The target was an oligoketide cyclase superfamily protein from Thermoproteus.

Target sequence: MELRYDGVIELRDVSNFRKLLEPEVVGRAFPGVTAVEREGEWYKAKMVLNVGSLRGTLDVRFRYAEISEDGATVVGATNGLQSTVDFTLKFLRKDRQVLWSFVGNARGLIATLGRPLLDAVAKSLIAQVVSNLRAIL

Starting nanobody, numbered sequentially along its chain: EVQLVESGGGLVQPGGSLTLSCAASGSDISNDIMAWYRQAPGKKRELVAGINSGGGTNYADSVKGRFTISRDNAKNSVYLQMNSLRAEDTAVYYCAVLLTDYNAKLHWGQGTLVTVSS

Predicted complex (target, then binder):
Amino acid sequence: MELRYDGVIELRDVSNFRKLLEPEVVGRAFPGVTAVEREGEWYKAKMVLNVGSLRGTLDVRFRYAEISEDGATVVGATNGLQSTVDFTLKFLRKDRQVLWSFVGNARGLIATLGRPLLDAVAKSLIAQVVSNLRAIL
Amino acid sequence: EVQLVESGGGLVQPGGSLTLSCAASGSDISNDIMAWYRQAPGKKRELVAGINSGGGTNYADSVKGRFTISRDNAKNSVYLQMNSLRAEDTAVYYCAVLLTDYNAKLHWGQGTLVTVSS
């Protein structure tokens, strides 16, 4: 089941875009992450899901697939709830804005939620991530 | 604590049909996601079918069109209708409930064996 979201974050300073190139910054934007561990090209973290009655810990792994002066592509997967979500997260700096996009594919038991509820859960998690990023950008 | 008891497993010929039942006790499952999993010898346990509280379903590709999950909330029960059975469907079948309170863990039944053999 495909999940697709996008948005814009205002930069207080153009130079703050470089923070998105730091794996610890991106990893800690996920809810409940306290540490980001490196394993080769991959970065690992444990995030907390707490949306409505749906609660648990998800394992996140990600790497930077592309890095440029004005952009980054992060690819990874989350595992938990007997499910996997593979994802691509893109950042693009335009002037004092970061344009971001997320594309994911949910497989396993979580697809049983159905699109309306899965979309609501995903939007809630994304809102938390965006809020955390907005605080430092 | 919820208890899940599967029944209905047995020996069946290829092309045959079988209905599995899962009776829940100790907790009402009406608002929970319920699932059937299976584990063949030497293989990992895999999702067969899931059903949400509203009756929406999800199936593994290997069983689509042959298996049907259903629920009867009045009986606190979940069912798996298995049609057009194949040898590769031979496994222990487990009923499961998604516990949403902490860590969203699955709680498992004891399993029921289905053997498809000529």

Nothing was measured; all structures and outcomes here are computed predictions.

The first variant was N58V+T100V. The binder's Asn58, in CDR2, hydrogen-bonded to the backbone of target Gly108 and lay against Ala111 and Thr112, while Thr100, in CDR3, only grazed target Ser53, Leu54 and Arg55. Predicted binding after these mutations was far weaker, so the starting design remained the running best. No reliable pose emerged. Valine cannot form a side-chain hydrogen bond, which may have mattered at 58, but neither mutation was isolated.

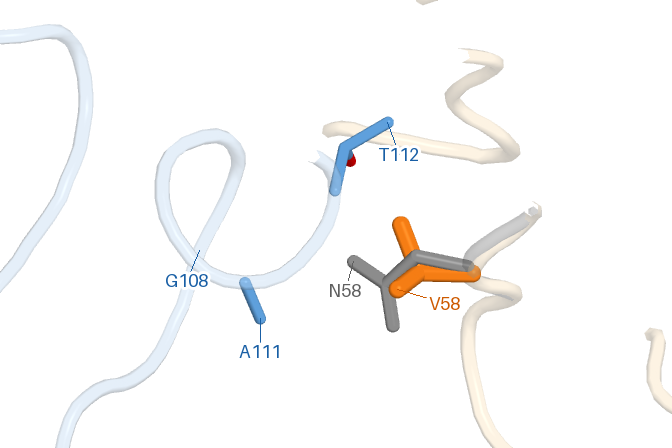
N58V overlaid on the earlier pose, with the old side chain gray, the new one orange, and target Gly108, Ala111 and Thr112 blue. The close-ups each come from a single predicted structure, whose polar contacts are dashed; the text counts only contacts that most of the models share.

Next came G50Y, at a CDR2 glycine that brushed target Thr112. It was expected to worsen binding greatly and was dropped. The binder could not be placed with confidence, perhaps because a ring would not fit so near the target helix.

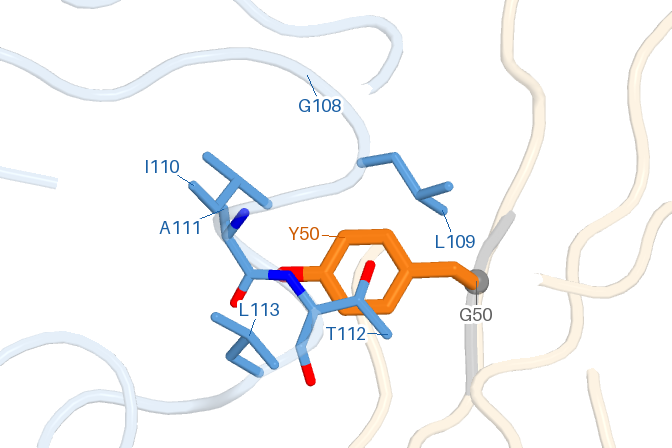
G50Y on the earlier pose, beside target Gly108 through Leu113.

G50L put leucine at the same site by target Thr112. This variant's affinity was estimated to be far below that of the running best. Its pose was also uncertain, suggesting that the difficulty was bulk, whether aromatic or aliphatic.

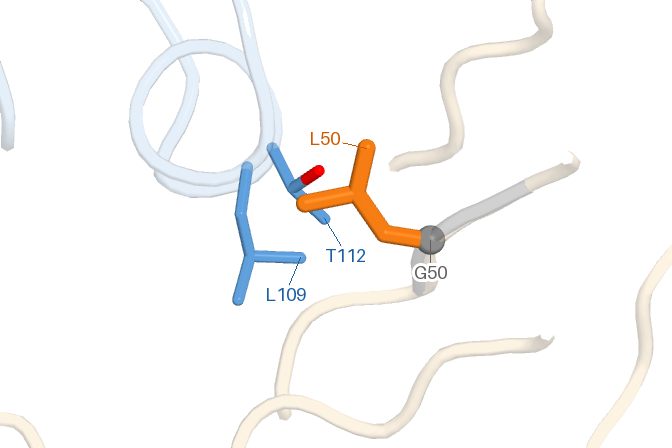
G50L on the earlier pose, with target Leu109 and Thr112.

N52V+L98S changed two loops. In CDR2, Asn52 hydrogen-bonded to the backbone of target Thr112 and Leu113; in CDR3, Leu98 rested on target Leu109. Modelled binding afterwards was much weaker, with no dependable pose. Losing the polar anchor, the hydrophobic contact or both could have been responsible.

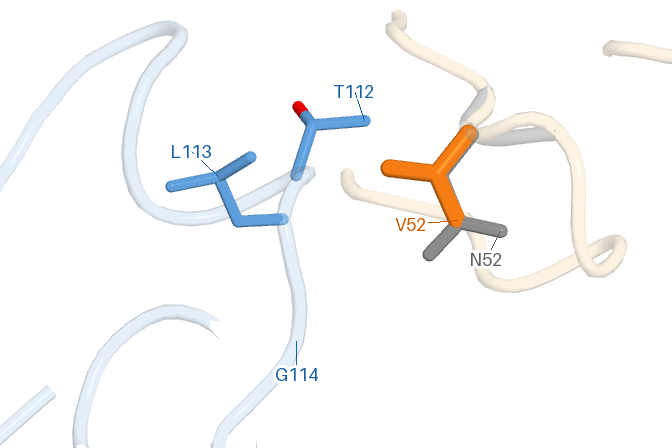
N52V on the earlier pose, near target Thr112, Leu113 and Gly114.

D101Y+L106S altered CDR3, where Asp101 lightly touched target Ser53 and Arg55, and Leu106 sat against target Gln82 and Leu109. The pair was predicted to impair binding severely. The new contacts were unresolved; serine may have given up useful nonpolar surface, or tyrosine may have crowded the loop.

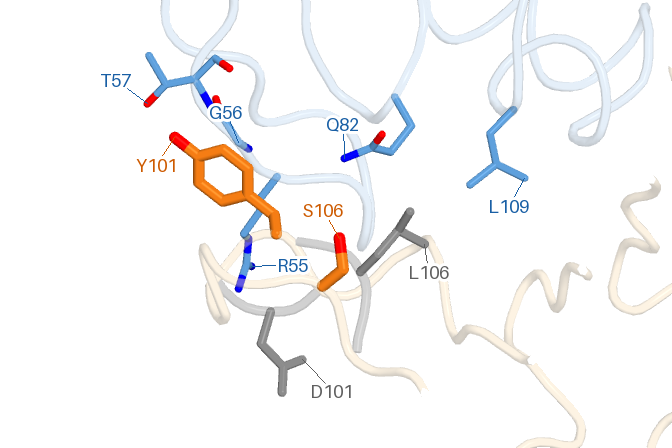
D101Y+L106S on the earlier pose, with target Arg55, Gln82 and Leu109.

L98Y+A104L enlarged two CDR3 residues. Leu98 contacted target Leu109, while Ala104 touched target Leu81 and shared a backbone hydrogen bond with target Arg55. Estimated affinity was lower than that of the running best, and no clear pose was found. Either larger side chain might have disturbed that backbone pairing.

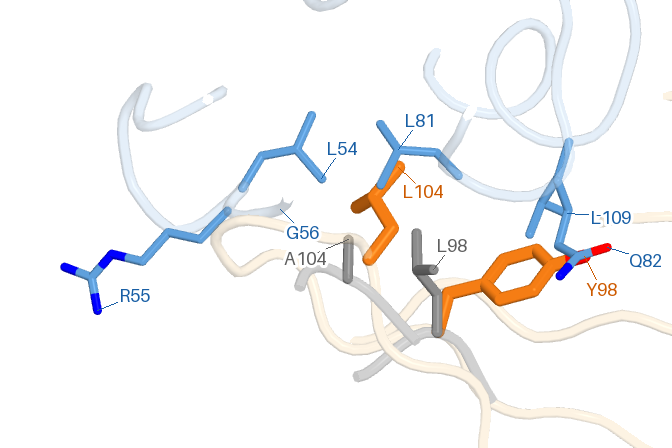
L98Y+A104L on the earlier pose, among target Leu54, Arg55, Leu81 and Leu109.

G56I+N58E replaced CDR2's Gly56, which skimmed target Thr112, and Asn58, the partner of target Gly108. Computed binding after the change was far weaker. The placement was unreliable, but glutamate cannot donate a hydrogen bond as asparagine does, and isoleucine may have strained the loop.

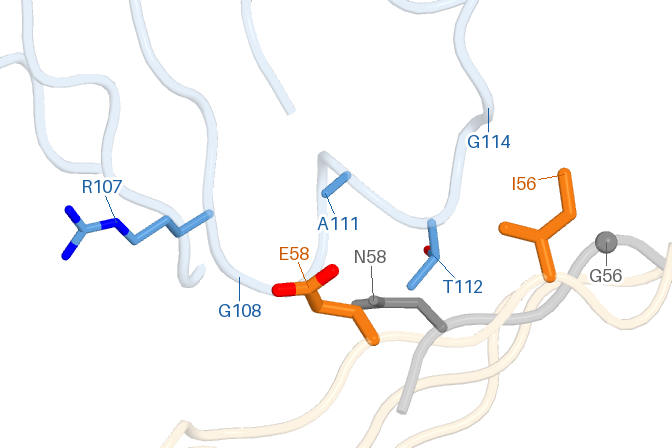
G56I+N58E with target Arg107, Gly108, Ala111 and Thr112.

I33N changed the CDR1 isoleucine that nestled against target Leu109, Thr112 and Leu113. It was expected to weaken binding sharply. No trustworthy pose remained, and a polar amide probably made a poor partner for this leucine-rich helix face.

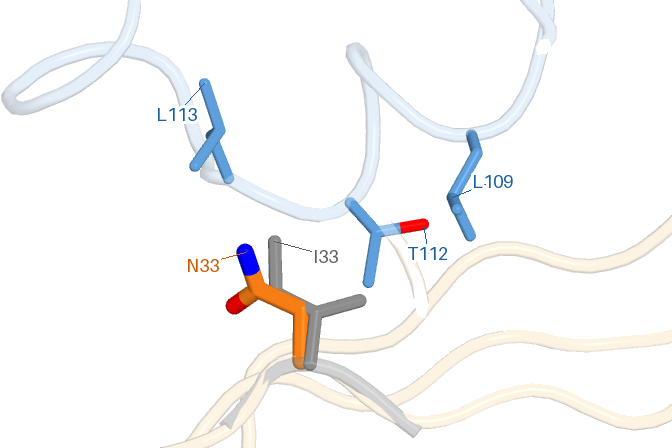
I33N on the earlier pose, facing target Leu109, Thr112 and Leu113.

N58D exchanged the binder amide bonded to target Gly108 for a similarly sized carboxylate. Its affinity was estimated to be much lower than the running best's, and its pose was uncertain. Because the shape hardly changed, the likely cause was the lost hydrogen-bond donor or the added charge, consistent with the valine and glutamate variants.

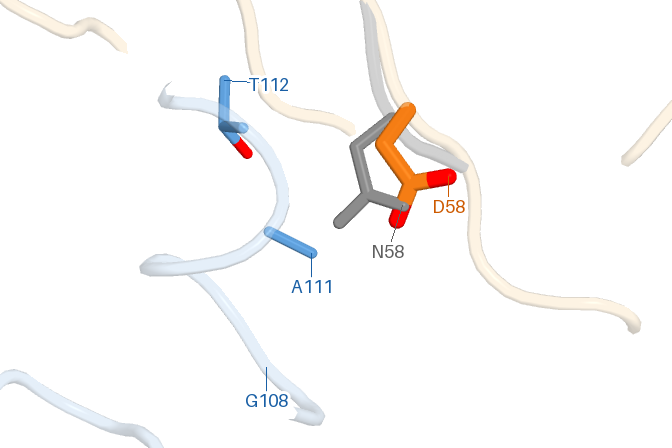
N58D on the earlier pose, with target Gly108, Ala111 and Thr112.

T100E+L106H altered the binder's Thr100, at the fringe of target Ser53 to Arg55, and Leu106, which leaned on target Gln82 and Leu109. Predicted binding was far weaker afterwards. With no settled pose, the cost of a new charge could not be separated from that of losing the leucine.

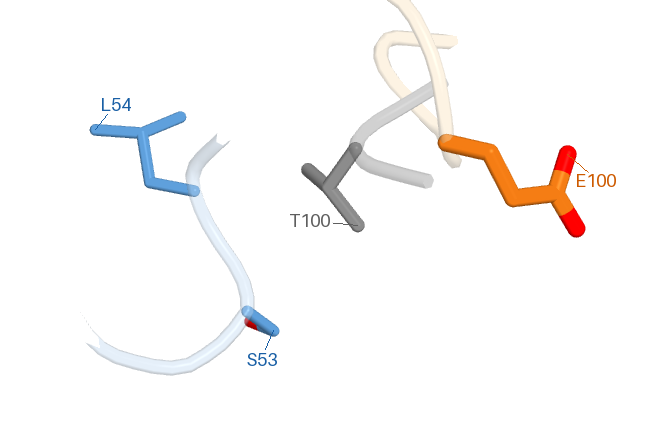
T100E on the earlier pose, near target Ser53 and Leu54.

L98W+Y102F changed CDR3's Leu98, which touched target Leu109, and Tyr102, which had no lasting target contact. The pair was predicted to improve binding and became the running best. Trp98 reached target Leu54, Leu109, Ile110 and Leu113, while Phe102 still made no steady contact. The broad indole plausibly filled a hydrophobic space between strand and helix, although this variant did not isolate its effect.

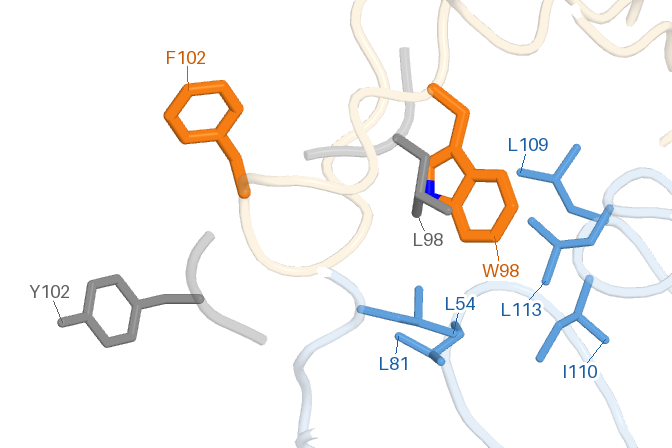
L98W+Y102F with target Leu54, Leu81, Leu109, Ile110 and Leu113.

On that background, I51R+N52S replaced CDR2's Ile51, in glancing contact with target Thr112, and Asn52, which lay against that threonine and bonded to its backbone. Estimated affinity fell far below that of the running best. No pose was convincing. Serine may have been too short for the bond, or arginine may have disrupted the binder's own packing.

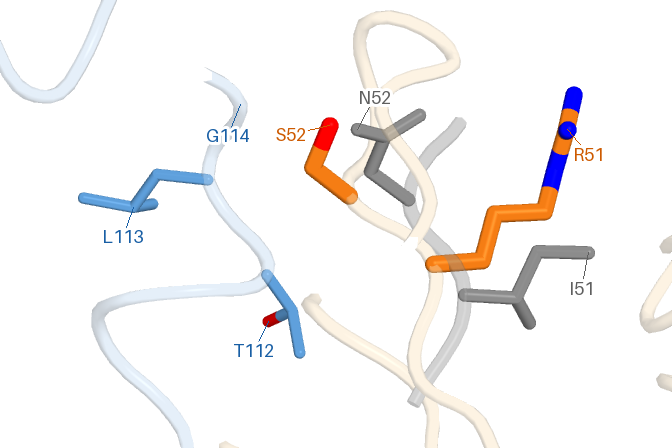
I51R+N52S beside target Thr112, Leu113 and Gly114.

N52Q lengthened the binder side chain bonded to target Thr112 by one carbon. Modelled binding after this mutation was much weaker, and the contacts could not be assigned. Since glutamine retained the amide, its exact reach probably mattered.

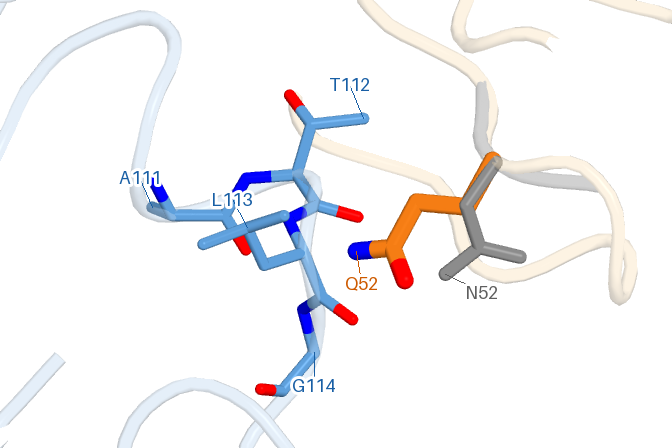
N52Q on the earlier pose, with target Ala111 through Gly114.

N52H+L106V put a ring in place of that same asparagine and shortened the binder leucine lying on target Gln82 and Leu109. The combination was expected to worsen binding greatly. It gave no reliable pose, and either site could have lost its fit.

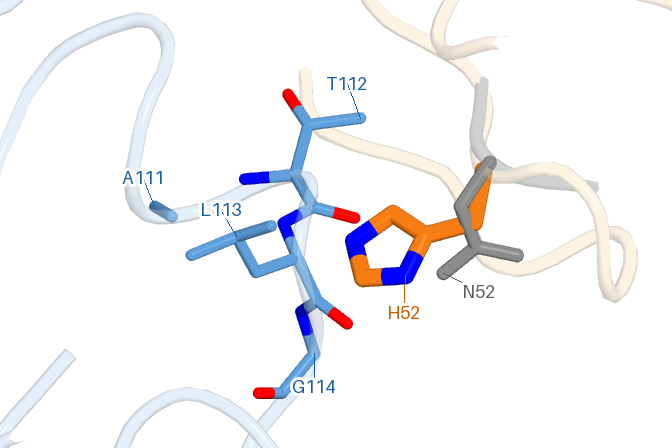
N52H on the earlier pose, near target Ala111 through Gly114.

N52H was then tried alone, replacing the partner of target Thr112 while keeping the binder's Leu106. Its affinity was again estimated to be far lower than the running best's, with an uncertain pose. Histidine was therefore enough for the predicted loss, probably because its ring could not reproduce asparagine's bonding geometry.

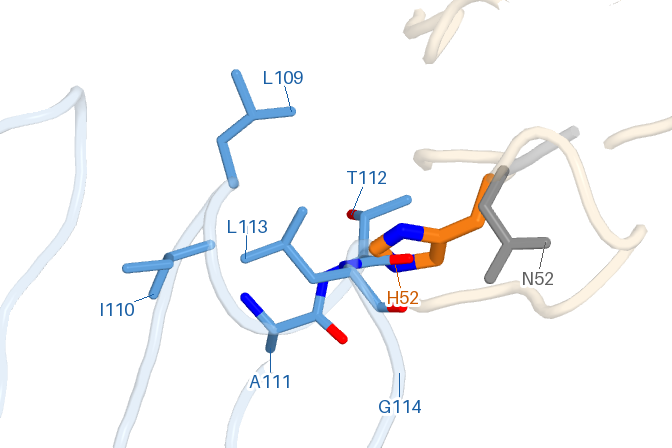
N52H on the earlier pose, beside target Leu109 through Gly114.

D101S changed the CDR3 aspartate whose backbone, in the running best, hydrogen-bonded to target Arg55. Predicted binding after this mutation was far stronger, and it was carried forward. Ser101 bonded to the backbone of target Ser53 through both its own backbone and its hydroxyl. The binder's Thr100 gained a bond to that same backbone and a contact with target Leu54, and Trp98 reached target Gln82, although Leu106 lost target Leu109. A small, neutral hydrogen-bond donor apparently let the loop settle along this edge of the target.

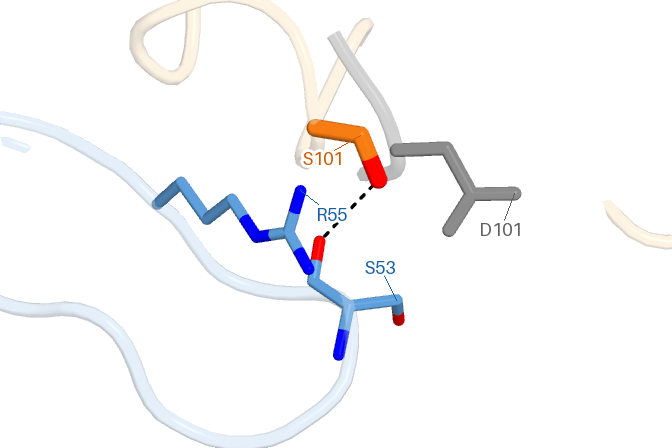
D101S with target Ser53 and Arg55.

W98N replaced the binder tryptophan that now touched target Leu54, Leu81, Gln82, Leu109, Ile110 and Leu113. It was predicted to weaken binding drastically and was not kept. Asn98 only grazed target Leu109. The binder's Leu106 regained that leucine, but framework Leu47 lost it, and Thr100 lost its hold on target Ser53 and Leu54. The indole thus seemed both to cover the hydrophobic patch and to steady CDR3.

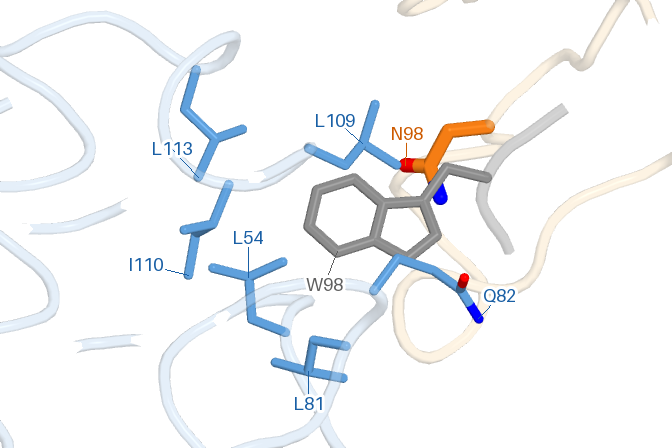
W98N among target Leu54, Leu81, Gln82, Leu109, Ile110 and Leu113.

The best design overall carried L98W+D101S+Y102F. It was predicted to bind far better than the starting nanobody, with moderate confidence in the modelled interface.

Final sequence: EVQLVESGGGLVQPGGSLTLSCAASGSDISNDIMAWYRQAPGKKRELVAGINSGGGTNYADSVKGRFTISRDNAKNSVYLQMNSLRAEDTAVYYCAVWLTSFNAKLHWGQGTLVTVSS

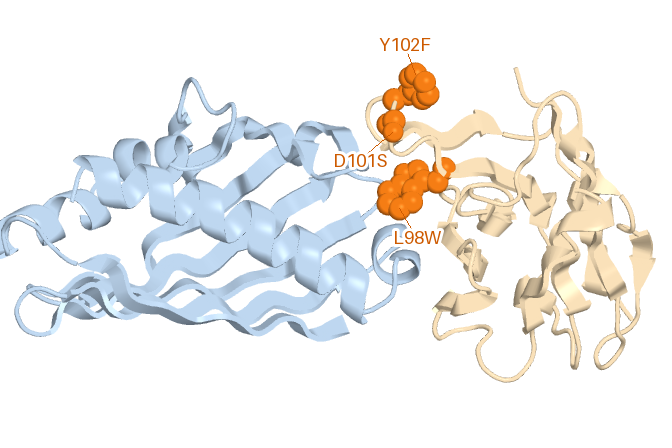
The final complex, with the target pale blue, the binder pale orange and the side chains changed by L98W+D101S+Y102F as orange spheres.

The predictions favored a binder that covered the target's hydrophobic patch and hydrogen-bonded to the backbone on either side. Tryptophan at binder position 98 spanned target Leu54, Leu81 and the helix from Leu109 to Leu113, with the binder's nonpolar Ile33 and Leu47 adding to the helix contact. In CDR2, asparagine was preferred at both 52 and 58, bonding to the backbone of target Thr112 and Gly108 respectively. In CDR3, a small hydroxyl side chain suited position 101: Ser101 and Thr100 held target Ser53, while Thr100 and Ala104 paired with the backbone of target Arg55.

The predictions disfavored bulk at binder position 50, a small polar residue at 33 or 98, and even close substitutes for Asn52 or Asn58. The binder's Ile51, Gly56, Thr100, Ala104 and Leu106 were changed only in double variants that fared worse, so the case for retaining them was less direct, and Phe102 was never shown to contribute on its own.